The chemical problem at this site on an Lrp/AsnC family transcriptional regulator from Nitrososphaerota was how to cover exposed β-strand edges. Their backbone amides and carbonyls offered hydrogen bonds with strict geometry, while the side chains around them mixed aliphatic and aromatic surface with lysines and acids. A 94-residue minibinder had to accommodate both. All structures and changes in binding described here were computed, and none was measured.

Target sequence: MPTAYVLINCDISHKTEVIKELSQLPGIFEVAEVHGAYDILVKLNQGSVDELKETIKWHLKKIPEIKSTVTLIAIESTDPGLS

Starting binder: ESALKRTNRRLNREVAREQEKDPKLKAAGWRVNLILLFLIGGFNPPKDAAKPHVLAVVRSQRDPSIVKYVAQPMPGGEIDFVRLYRTVLRARRQ

A model of the two together, with the target as the first chain:
Amino acid sequence: MPTAYVLINCDISHKTEVIKELSQLPGIFEVAEVHGAYDILVKLNQGSVDELKETIKWHLKKIPEIKSTVTLIAIESTDPGLS
Amino acid sequence: ESALKRTNRRLNREVAREQEKDPKLKAAGWRVNLILLFLIGGFNPPKDAAKPHVLAVVRSQRDPSIVKYVAQPMPGGEIDFVRLYRTVLRARRQ
């Protein structure tokens, strides 16, 4: 069962506000800061990718502080109950 | 299981070996899991967006509620473990 993530670059002065706004959207399992090439990580609810892809994109475009997004699908290495 | 799942397991074993080789990383008390990510959408993507990505989930062994994330494209299709570890160390300071 694939898991989807959205990686977001945004205006750094508004990162906390953007995270708060994203946390209110339906279909989001987790919103967190991320380091490296991106500013914000969004994990979508499992099994919701096809239904939420267009809705999430629409909501993200309405947030002017967001500069870019990439939506990505994960390849899990083990069963969900093992780490 | 797919070949991609086996590749992801191999990469996580490689991260564990590299962490054991570096006493500073080992002493930091972190556990790192890697997840391979592949592009399916977005807008205004950065130039490397089409490349596979790595998500490192960095969890404190001393306090498992502390979780940090590092995400980046895989340059040249390979993981730069030195740069990944430097980014992980920087994330812990925050």

In the starting model, the binder's first strand paired with the target from Thr69 to Ile75, and its third strand paired around target His35. Its first helix lay against the target's C-terminal stretch. Each trial mutated the baseline, the best binder so far, and was compared with it.

## Trial 1

R9T/V70L changed binder Arg9, a first-helix residue hydrogen-bonded to the backbone of target Ser77, and third-strand Val70, which rested on target His35. The variant ranked far lower. It had no reliable docked pose, so the lost arginine bond and the larger leucine could not be told apart as causes.

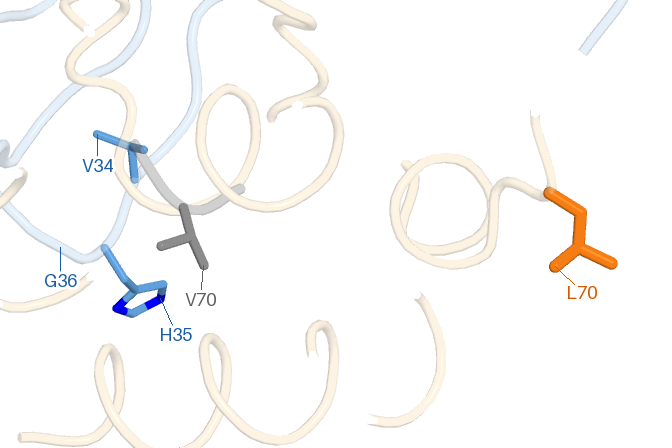
V70L, laid onto the earlier pose near target Val34, His35 and Gly36, with the old side chain gray, the new one orange and target residues blue. Each close-up shows one of several predicted models, with close polar atoms joined by dashes; a bond that most other predictions lack is treated as absent in the text.

## Trial 2

K5A/F43N removed the binder's helical Lys5, which lay against target Glu76, and its first-strand Phe43, whose ring met target Lys57, Leu60, Lys61, Ile66 and Thr69. Predicted binding was essentially unchanged. Ala5 only grazed Glu76, and Asn43 gave up the ring's packing but kept the backbone bonds to Thr69. Those bonds may have mattered more than the ring.

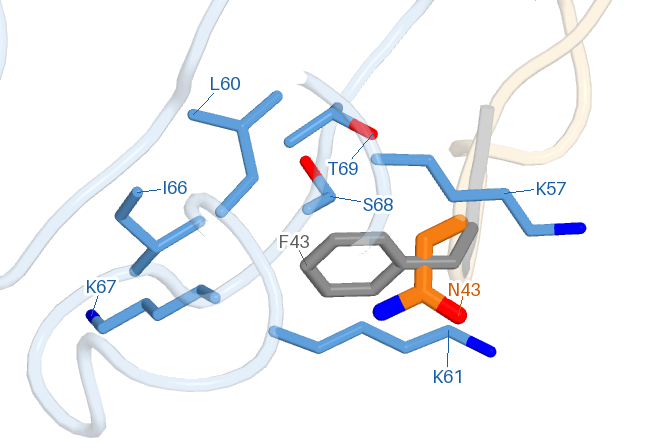
F43N beside target Lys57, Leu60, Lys61, Ile66 and Thr69.

## Trial 3

K5Y/L37Y/F43S changed the same positions along with first-strand Leu37, which sat against target Tyr5, Leu72 and Ala74. Predicted binding was greatly reduced. Binder Tyr5 added contact with target Ile75, but Tyr37 missed the target's tyrosine, Ser43 kept only backbone bonds, and binder His53 lost its packing on target Tyr38 and Leu72. Since Asn43 had been tolerated, losing the ring alone seemed an insufficient explanation.

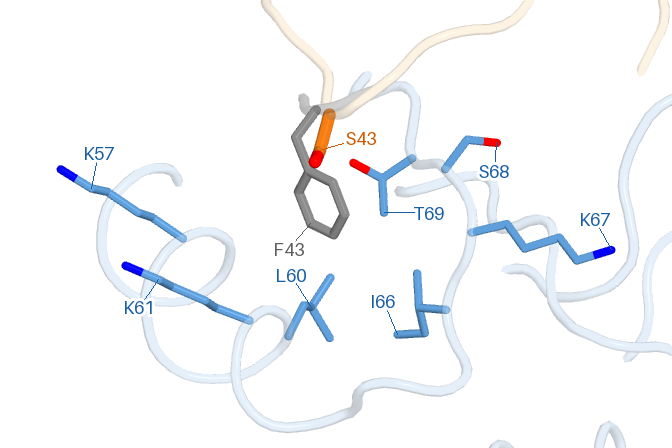
F43S beside target Lys57, Leu60, Lys61, Ile66 and Thr69.

## Trial 4

K5R/A16E/F38L altered binder Lys5 by target Glu76, helical Ala16, which had no lasting contact, and first-strand Phe38, which covered target Ile75. The design ranked level with the baseline. Arg5 reached both Ile75 and Glu76, while Glu16 stayed clear. Leu38 preserved the packing and the backbone bond to target Ile73, suggesting that an aliphatic side chain sufficed there.

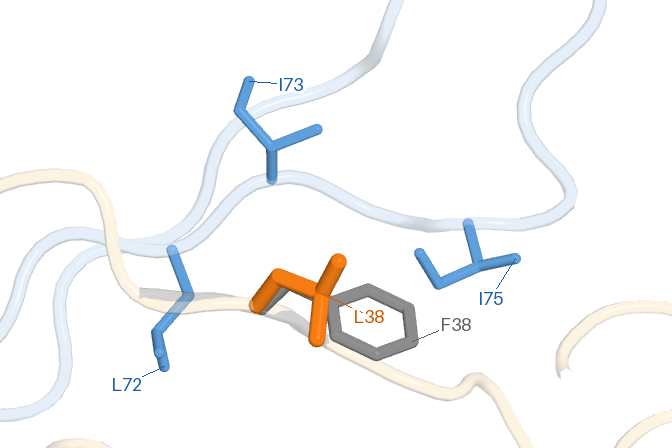
F38L with target Leu72, Ile73 and Ile75.

## Trial 5

In G42Y/H53L/Q94T, the binder's first-strand Gly42 had only brushed the target. Second-strand His53 had hydrogen-bonded to target Tyr38 and packed against it and Leu72, and terminal Gln94 had bonded to target His35. The variant was predicted to bind more weakly. Tyr42 reached target Val70 and Leu53 kept the packing, but both hydrogen bonds disappeared and binder Phe43 lost part of its seat. The added nonpolar contact apparently did not compensate.

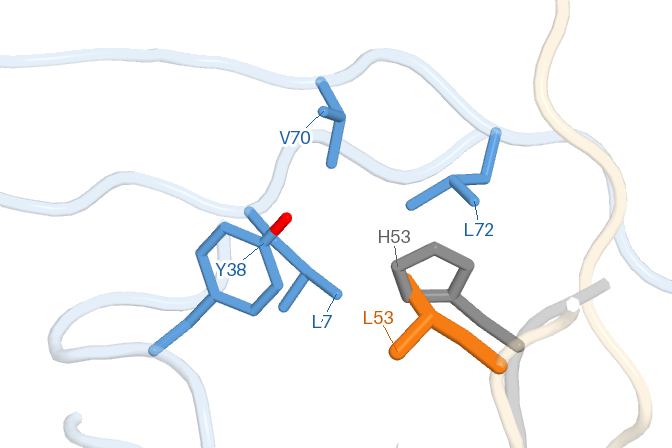
H53L among target Leu7, Tyr38, Val70 and Leu72.

## Trial 6

A49W/A71P/T87I replaced the binder's loop residue Ala49, just touching target Val70, its third-strand Ala71, backbone-paired with target His35 and Ala37, and its third-helix Thr87, also against His35. It ranked much lower. Trp49 packed against target Val70 and Leu72, but Ile87 lost contact, and Pro71 touched target Leu7 without the backbone bonds. Proline has no amide hydrogen to donate, making broken strand pairing a likely contributor.

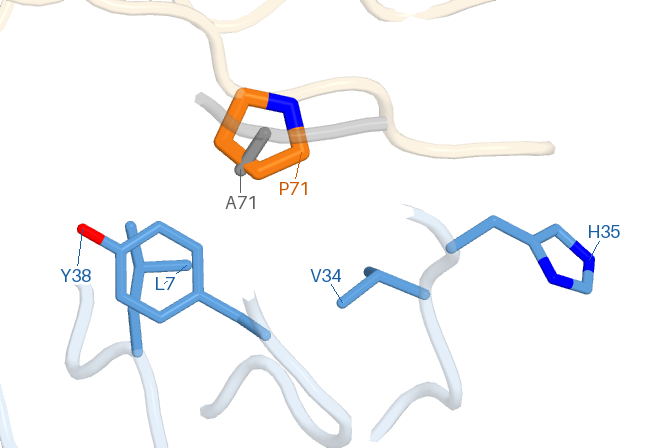
A71P near target Leu7, Val34, His35 and Tyr38.

## Trial 7

L37Y/F43M revisited binder Leu37, beside target Tyr5, Leu72 and Ala74, and Phe43, in the patch around target Leu60 and Lys61. Predicted binding was greatly improved, and this became the baseline.

Tyr37 now hydrogen-bonded to target Tyr5 and added packing on Ile73. Met43 retained the backbone bonds and leaned on target Lys61 and Thr69. Farther away, binder Ser2 bonded to target Glu76, and Leu4 met Glu76 and Thr78. Flexible methionine may have let the strand settle better, but neither mutation was tested alone, and Tyr37 had also appeared in the much poorer trial 3.

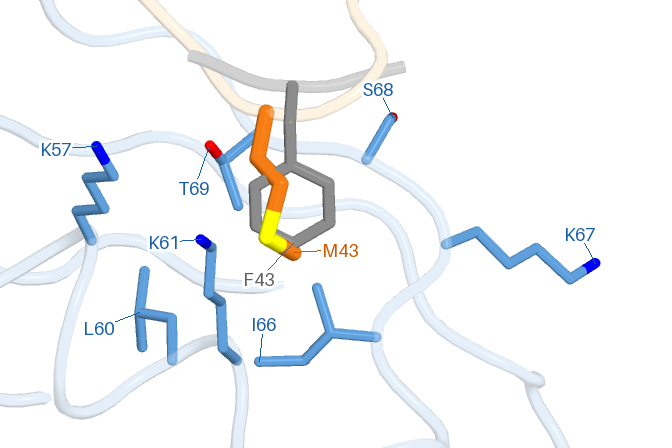
F43M beside target Lys57, Leu60, Lys61, Ile66 and Thr69.

## Trial 8

K5R/M43F/V82P changed binder Lys5, now barely reaching target Glu76 and Thr78, Met43, against target Lys61 and Thr69, and Val82, a third-helix residue with no stable target contact. The result ranked far below the baseline, and no trustworthy pose emerged. Arg5 and Phe43 had both been accommodated earlier, so suspicion fell on proline disrupting the binder's helix.

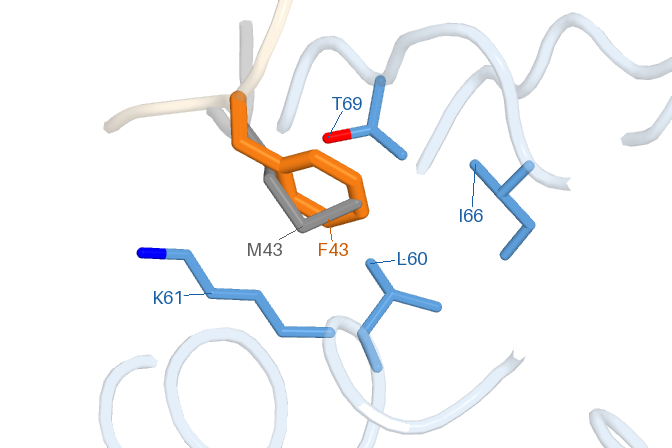
M43F with target Leu60, Lys61, Ile66 and Thr69.

## Trial 9

I35N/Y37L/F38L concerned the binder's first strand. Ile35 had only skimmed the target around Ala74 and Ser77, Tyr37 had bonded to target Tyr5, and Phe38 had covered target Ile75. The variant was predicted to bind more tightly, and all three mutations were carried forward.

Asn35 hydrogen-bonded to target Ser77, while both leucines preserved their predecessors' packing. The tyrosine's hydrogen bond was evidently dispensable. Giving a polar target residue a polar partner was a plausible source of the gain, especially as Leu38 had been part of a neutral trial, though Asn35 was not isolated.

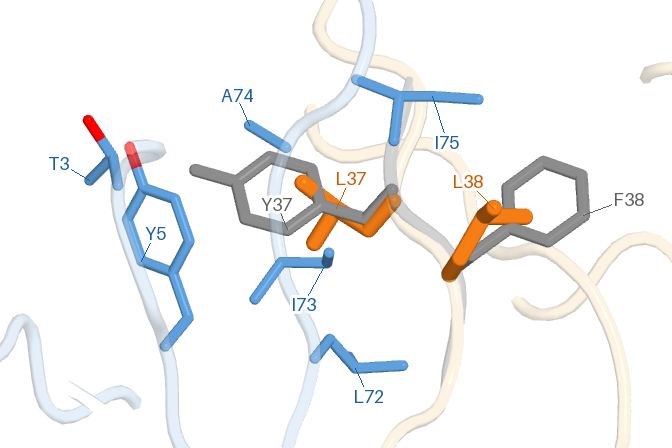
Y37L and F38L with target Tyr5, Leu72, Ile73, Ala74 and Ile75.

## Trial 10

L37P/P73V replaced binder Leu37, nestled against target Tyr5 and Leu72 through Ala74, and third-strand Pro73, which scarcely touched target Ala37. Predicted binding was sharply reduced, with no dependable pose to inspect. Proline in the middle of the pairing strand probably distorted its backbone and removed useful packing, although Val73 could have contributed.

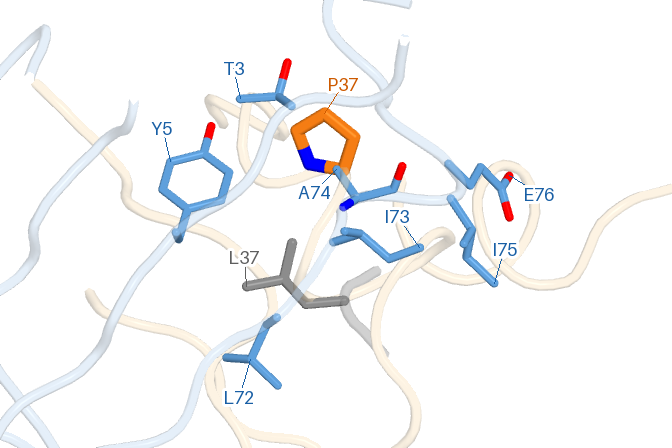
L37P, laid onto the earlier pose, with target Tyr5 and Leu72 through Glu76.

## Trial 11

L4V/V70A shortened the binder's helical Leu4, against target Glu76 and Thr78, and its Val70, against target His35. The design ranked lower. Val4 kept only Glu76, and although Ala70 still touched His35, binder Ala91 no longer did. Thinner packing at either site could have accounted for the decline.

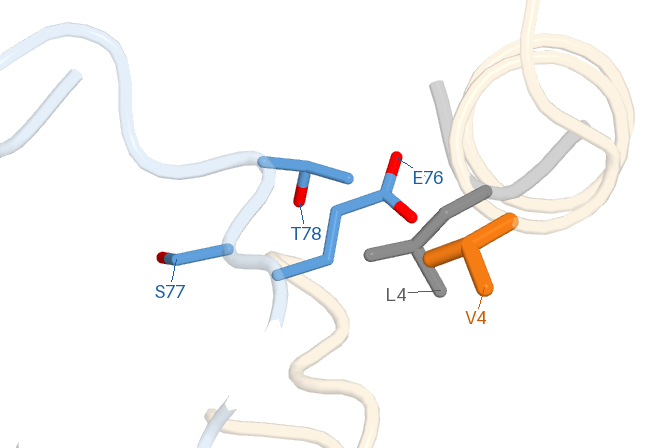
L4V near target Glu76, Ser77 and Thr78.

## Trial 12

L34Y/I40Y/P46N changed two first-strand residues and a loop proline. Binder Leu34 had backbone-bonded to target Thr78. Ile40 had backbone-bonded to target Lys53 and Thr71 and packed along Thr71 to Ile73, while Pro46 had grazed target Ser68 and Val70. Predicted binding was reduced. The pose shifted, with Tyr34 and Asn46 out of steady contact and Tyr40 now paired with target Ile73. The bulky rings may have favored this slipped strand register, which also broke Asn35's bond to target Ser77.

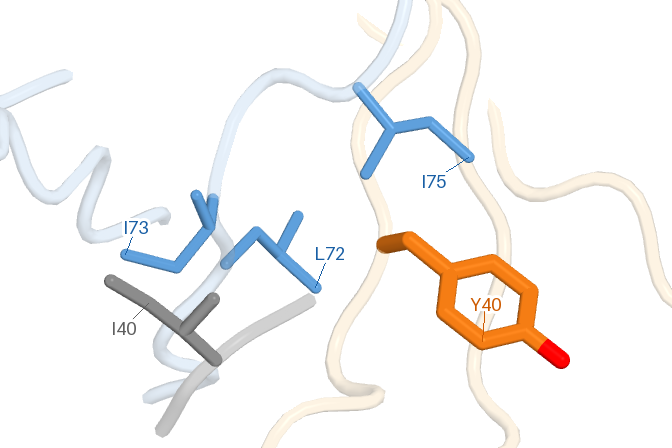
I40Y with target Leu72, Ile73 and Ile75, the old binder laid onto the new pose.

## Trial 13

L4R/L38F/A49Y enlarged binder Leu4, on target Glu76 and Thr78, Leu38, on target Ile75, and Ala49, at the edge of target Val70. The variant was predicted to bind far more weakly. Phe38 and Tyr49 made much the same contacts as their predecessors. Arg4, however, moved to Ile75, and binder Ser2 and Asn8 lost their bonds to Glu76 and Thr78, pointing to a displaced first helix.

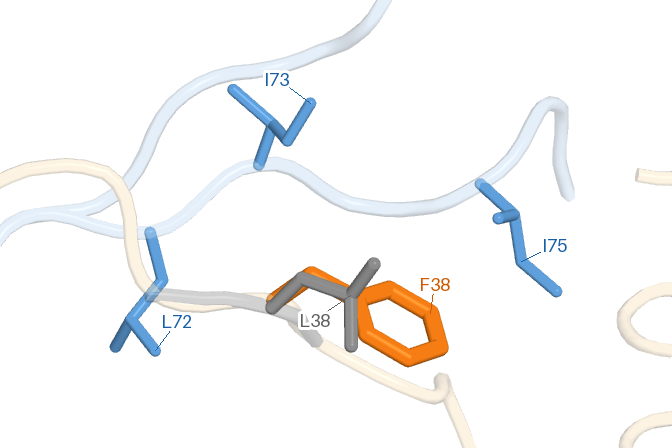
L38F with target Leu72, Ile73 and Ile75.

## Trial 14

S2K/L4M/P45K replaced binder Ser2, bonded to target Glu76, Leu4, against Glu76 and Thr78, and loop residue Pro45, lightly touching target Thr69 and Val70. Its rank was much lower. Lys2 made no lasting contact, Met4 moved to target Ile75, and Lys45 packed against Val70. Binder Arg9 gained a salt bridge to Glu76, but Asn8 and Asn33 lost their bonds to Thr78. Again, releasing that threonine appeared costly.

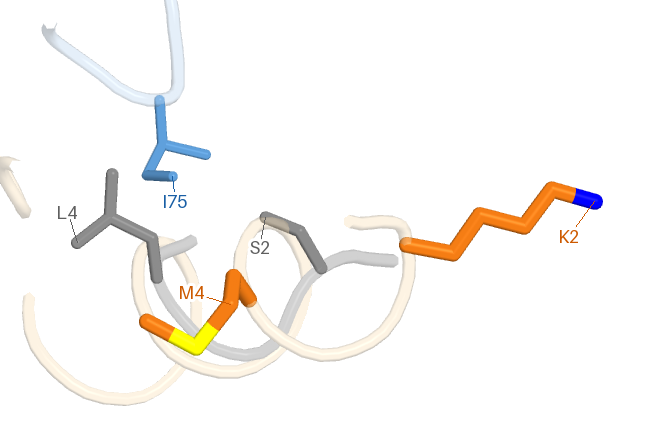
L4M and S2K with target Ile75, the old binder laid onto the new pose.

## Trial 15

N33L/I40Y/A71K changed the binder's first-strand Asn33, bonded to target Thr78 and touching Asp79, Ile40, backbone-bonded to target Lys53 and Thr71, and Ala71, paired with target His35 and Ala37. Predicted binding was heavily reduced. Leu33 kept only Asp79, and Tyr40 packed against Lys53 without the hydrogen bond. Lys71 touched target Leu7 and Leu72 but lost its backbone pairing, while binder His53 lost its bond to target Tyr38. The larger side chains may have held the strands apart.

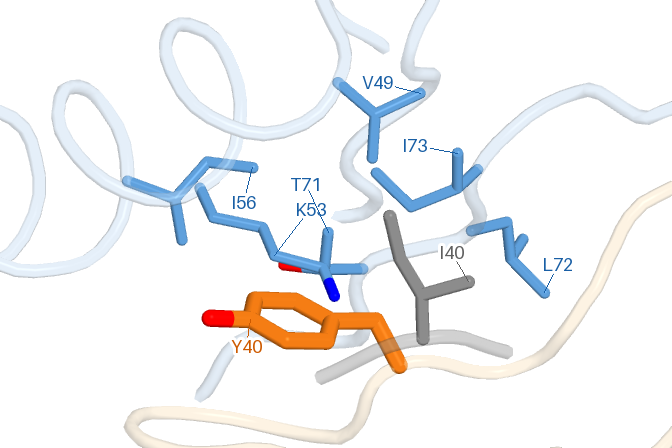
I40Y near target Val49, Lys53, Ile56, Thr71 and Ile73.

## Trial 16

N44L/Q94E altered the binder's loop residue Asn44, against target Ser68, and terminal Gln94, against target His35. Predicted binding showed no real change, and the baseline stayed. Leu44 only brushed target Lys67 and Ser68, while Glu94 hydrogen-bonded to His35. Either these peripheral contacts mattered little or their effects canceled.

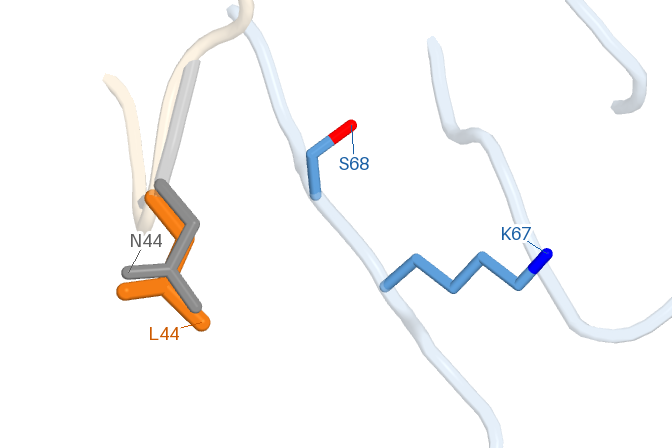
N44L beside target Lys67 and Ser68.

## Trial 17

L39F/P46V/Y69R replaced the binder's first-strand Leu39, on target Val70 and Leu72, Pro46, skimming target Ser68 and Val70, and third-strand Tyr69. That tyrosine had bonded to target Glu30 and the His35 backbone, and packed against Ala32, Val34 and Leu41. The design ranked far lower and yielded no convincing pose. Arginine might suit the glutamate but would poorly replace a ring on that nonpolar patch, and crowding by Phe39 was another possibility.

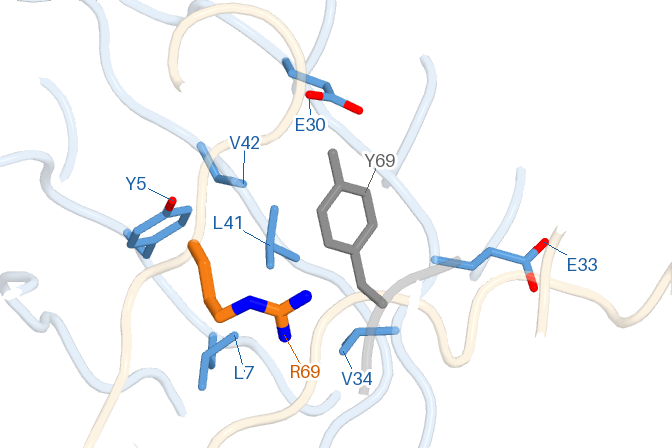
Y69R, laid onto the earlier pose, near target Glu30, Val34 and Leu41.

## Trial 18

N33T/M43F/A50S changed binder Asn33, bonded to target Thr78, Met43, now against target Leu60 and Lys61, and loop residue Ala50, without steady contact. The variant ranked about level. Thr33 packed against target Thr78 and Asp79 without the hydrogen bond, Phe43 kept only its backbone bonds to target Thr69, and Ser50 stayed clear. This strengthened the case against Pro82 in trial 8 and cautioned against crediting methionine alone for trial 7.

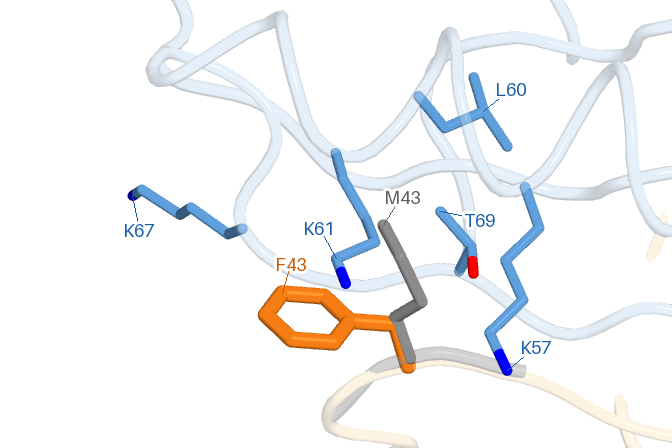
M43F beside target Lys57, Leu60, Lys61, Lys67 and Thr69.

## Trial 19

N8D/N33V/N35E replaced binder Asn8 and Asn33, both bonded to target Thr78, and Asn35, bonded to target Ser77. Predicted binding was about the same. Asp8 kept its bond, Val33 touched only target Asp79, and Glu35 bonded to target Tyr5 while packing against Ala74 and Ser77. Position 35 thus seemed able to use different polar partners, and the bond from Asn33 appeared optional.

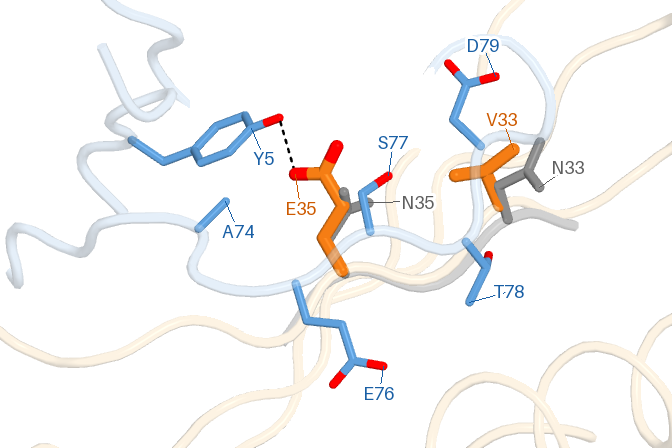
N35E and N33V with target Tyr5, Ala74, Ser77, Thr78 and Asp79.

## What the target favored

The best design was the baseline from trial 9, which differed from the start by I35N/F38L/F43M. It ranked far higher than the start, and its interface was predicted with confidence.

Final binder: ESALKRTNRRLNREVAREQEKDPKLKAAGWRVNLNLLLLIGGMNPPKDAAKPHVLAVVRSQRDPSIVKYVAQPMPGGEIDFVRLYRTVLRARRQ

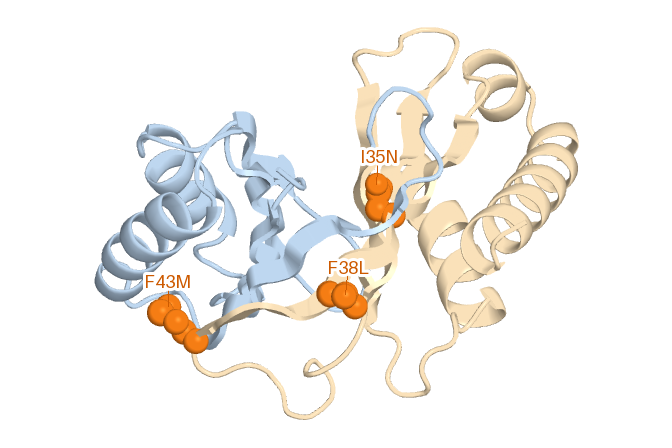
The final complex, with the target pale blue, the binder pale orange and side chains that differ from the start as orange spheres.

The predictions favored continuous backbone pairing, with binder residues 34 to 43 running along target Thr78 to Thr69, and binder Tyr69 and Ala71 pairing around target His35. Aliphatic side chains at binder positions 37 to 40 suited the surface from target Val70 to Ile75, although rings could fit at 37 and 38. Position 43 accepted varied side chains as long as its backbone bonds remained. The best designs also kept a small residue at 71, valine at 70, tyrosine at 69 for target Glu30 and its nonpolar neighbors, and His53 for target Tyr38.

At the target's C-terminal stretch, the models favored a polar residue at binder position 35, a hydrogen-bonding residue at 8, and Ser2 and Leu4 against target Glu76 and Thr78. They disfavored designs with new prolines in the pairing strands or third helix, tyrosine at 40, lysine at 71, or a replacement for Leu4. Because mutations always came in groups, these preferences remained inferences, but added side-chain contacts repeatedly failed to make up for disturbed strand pairing or a displaced first helix.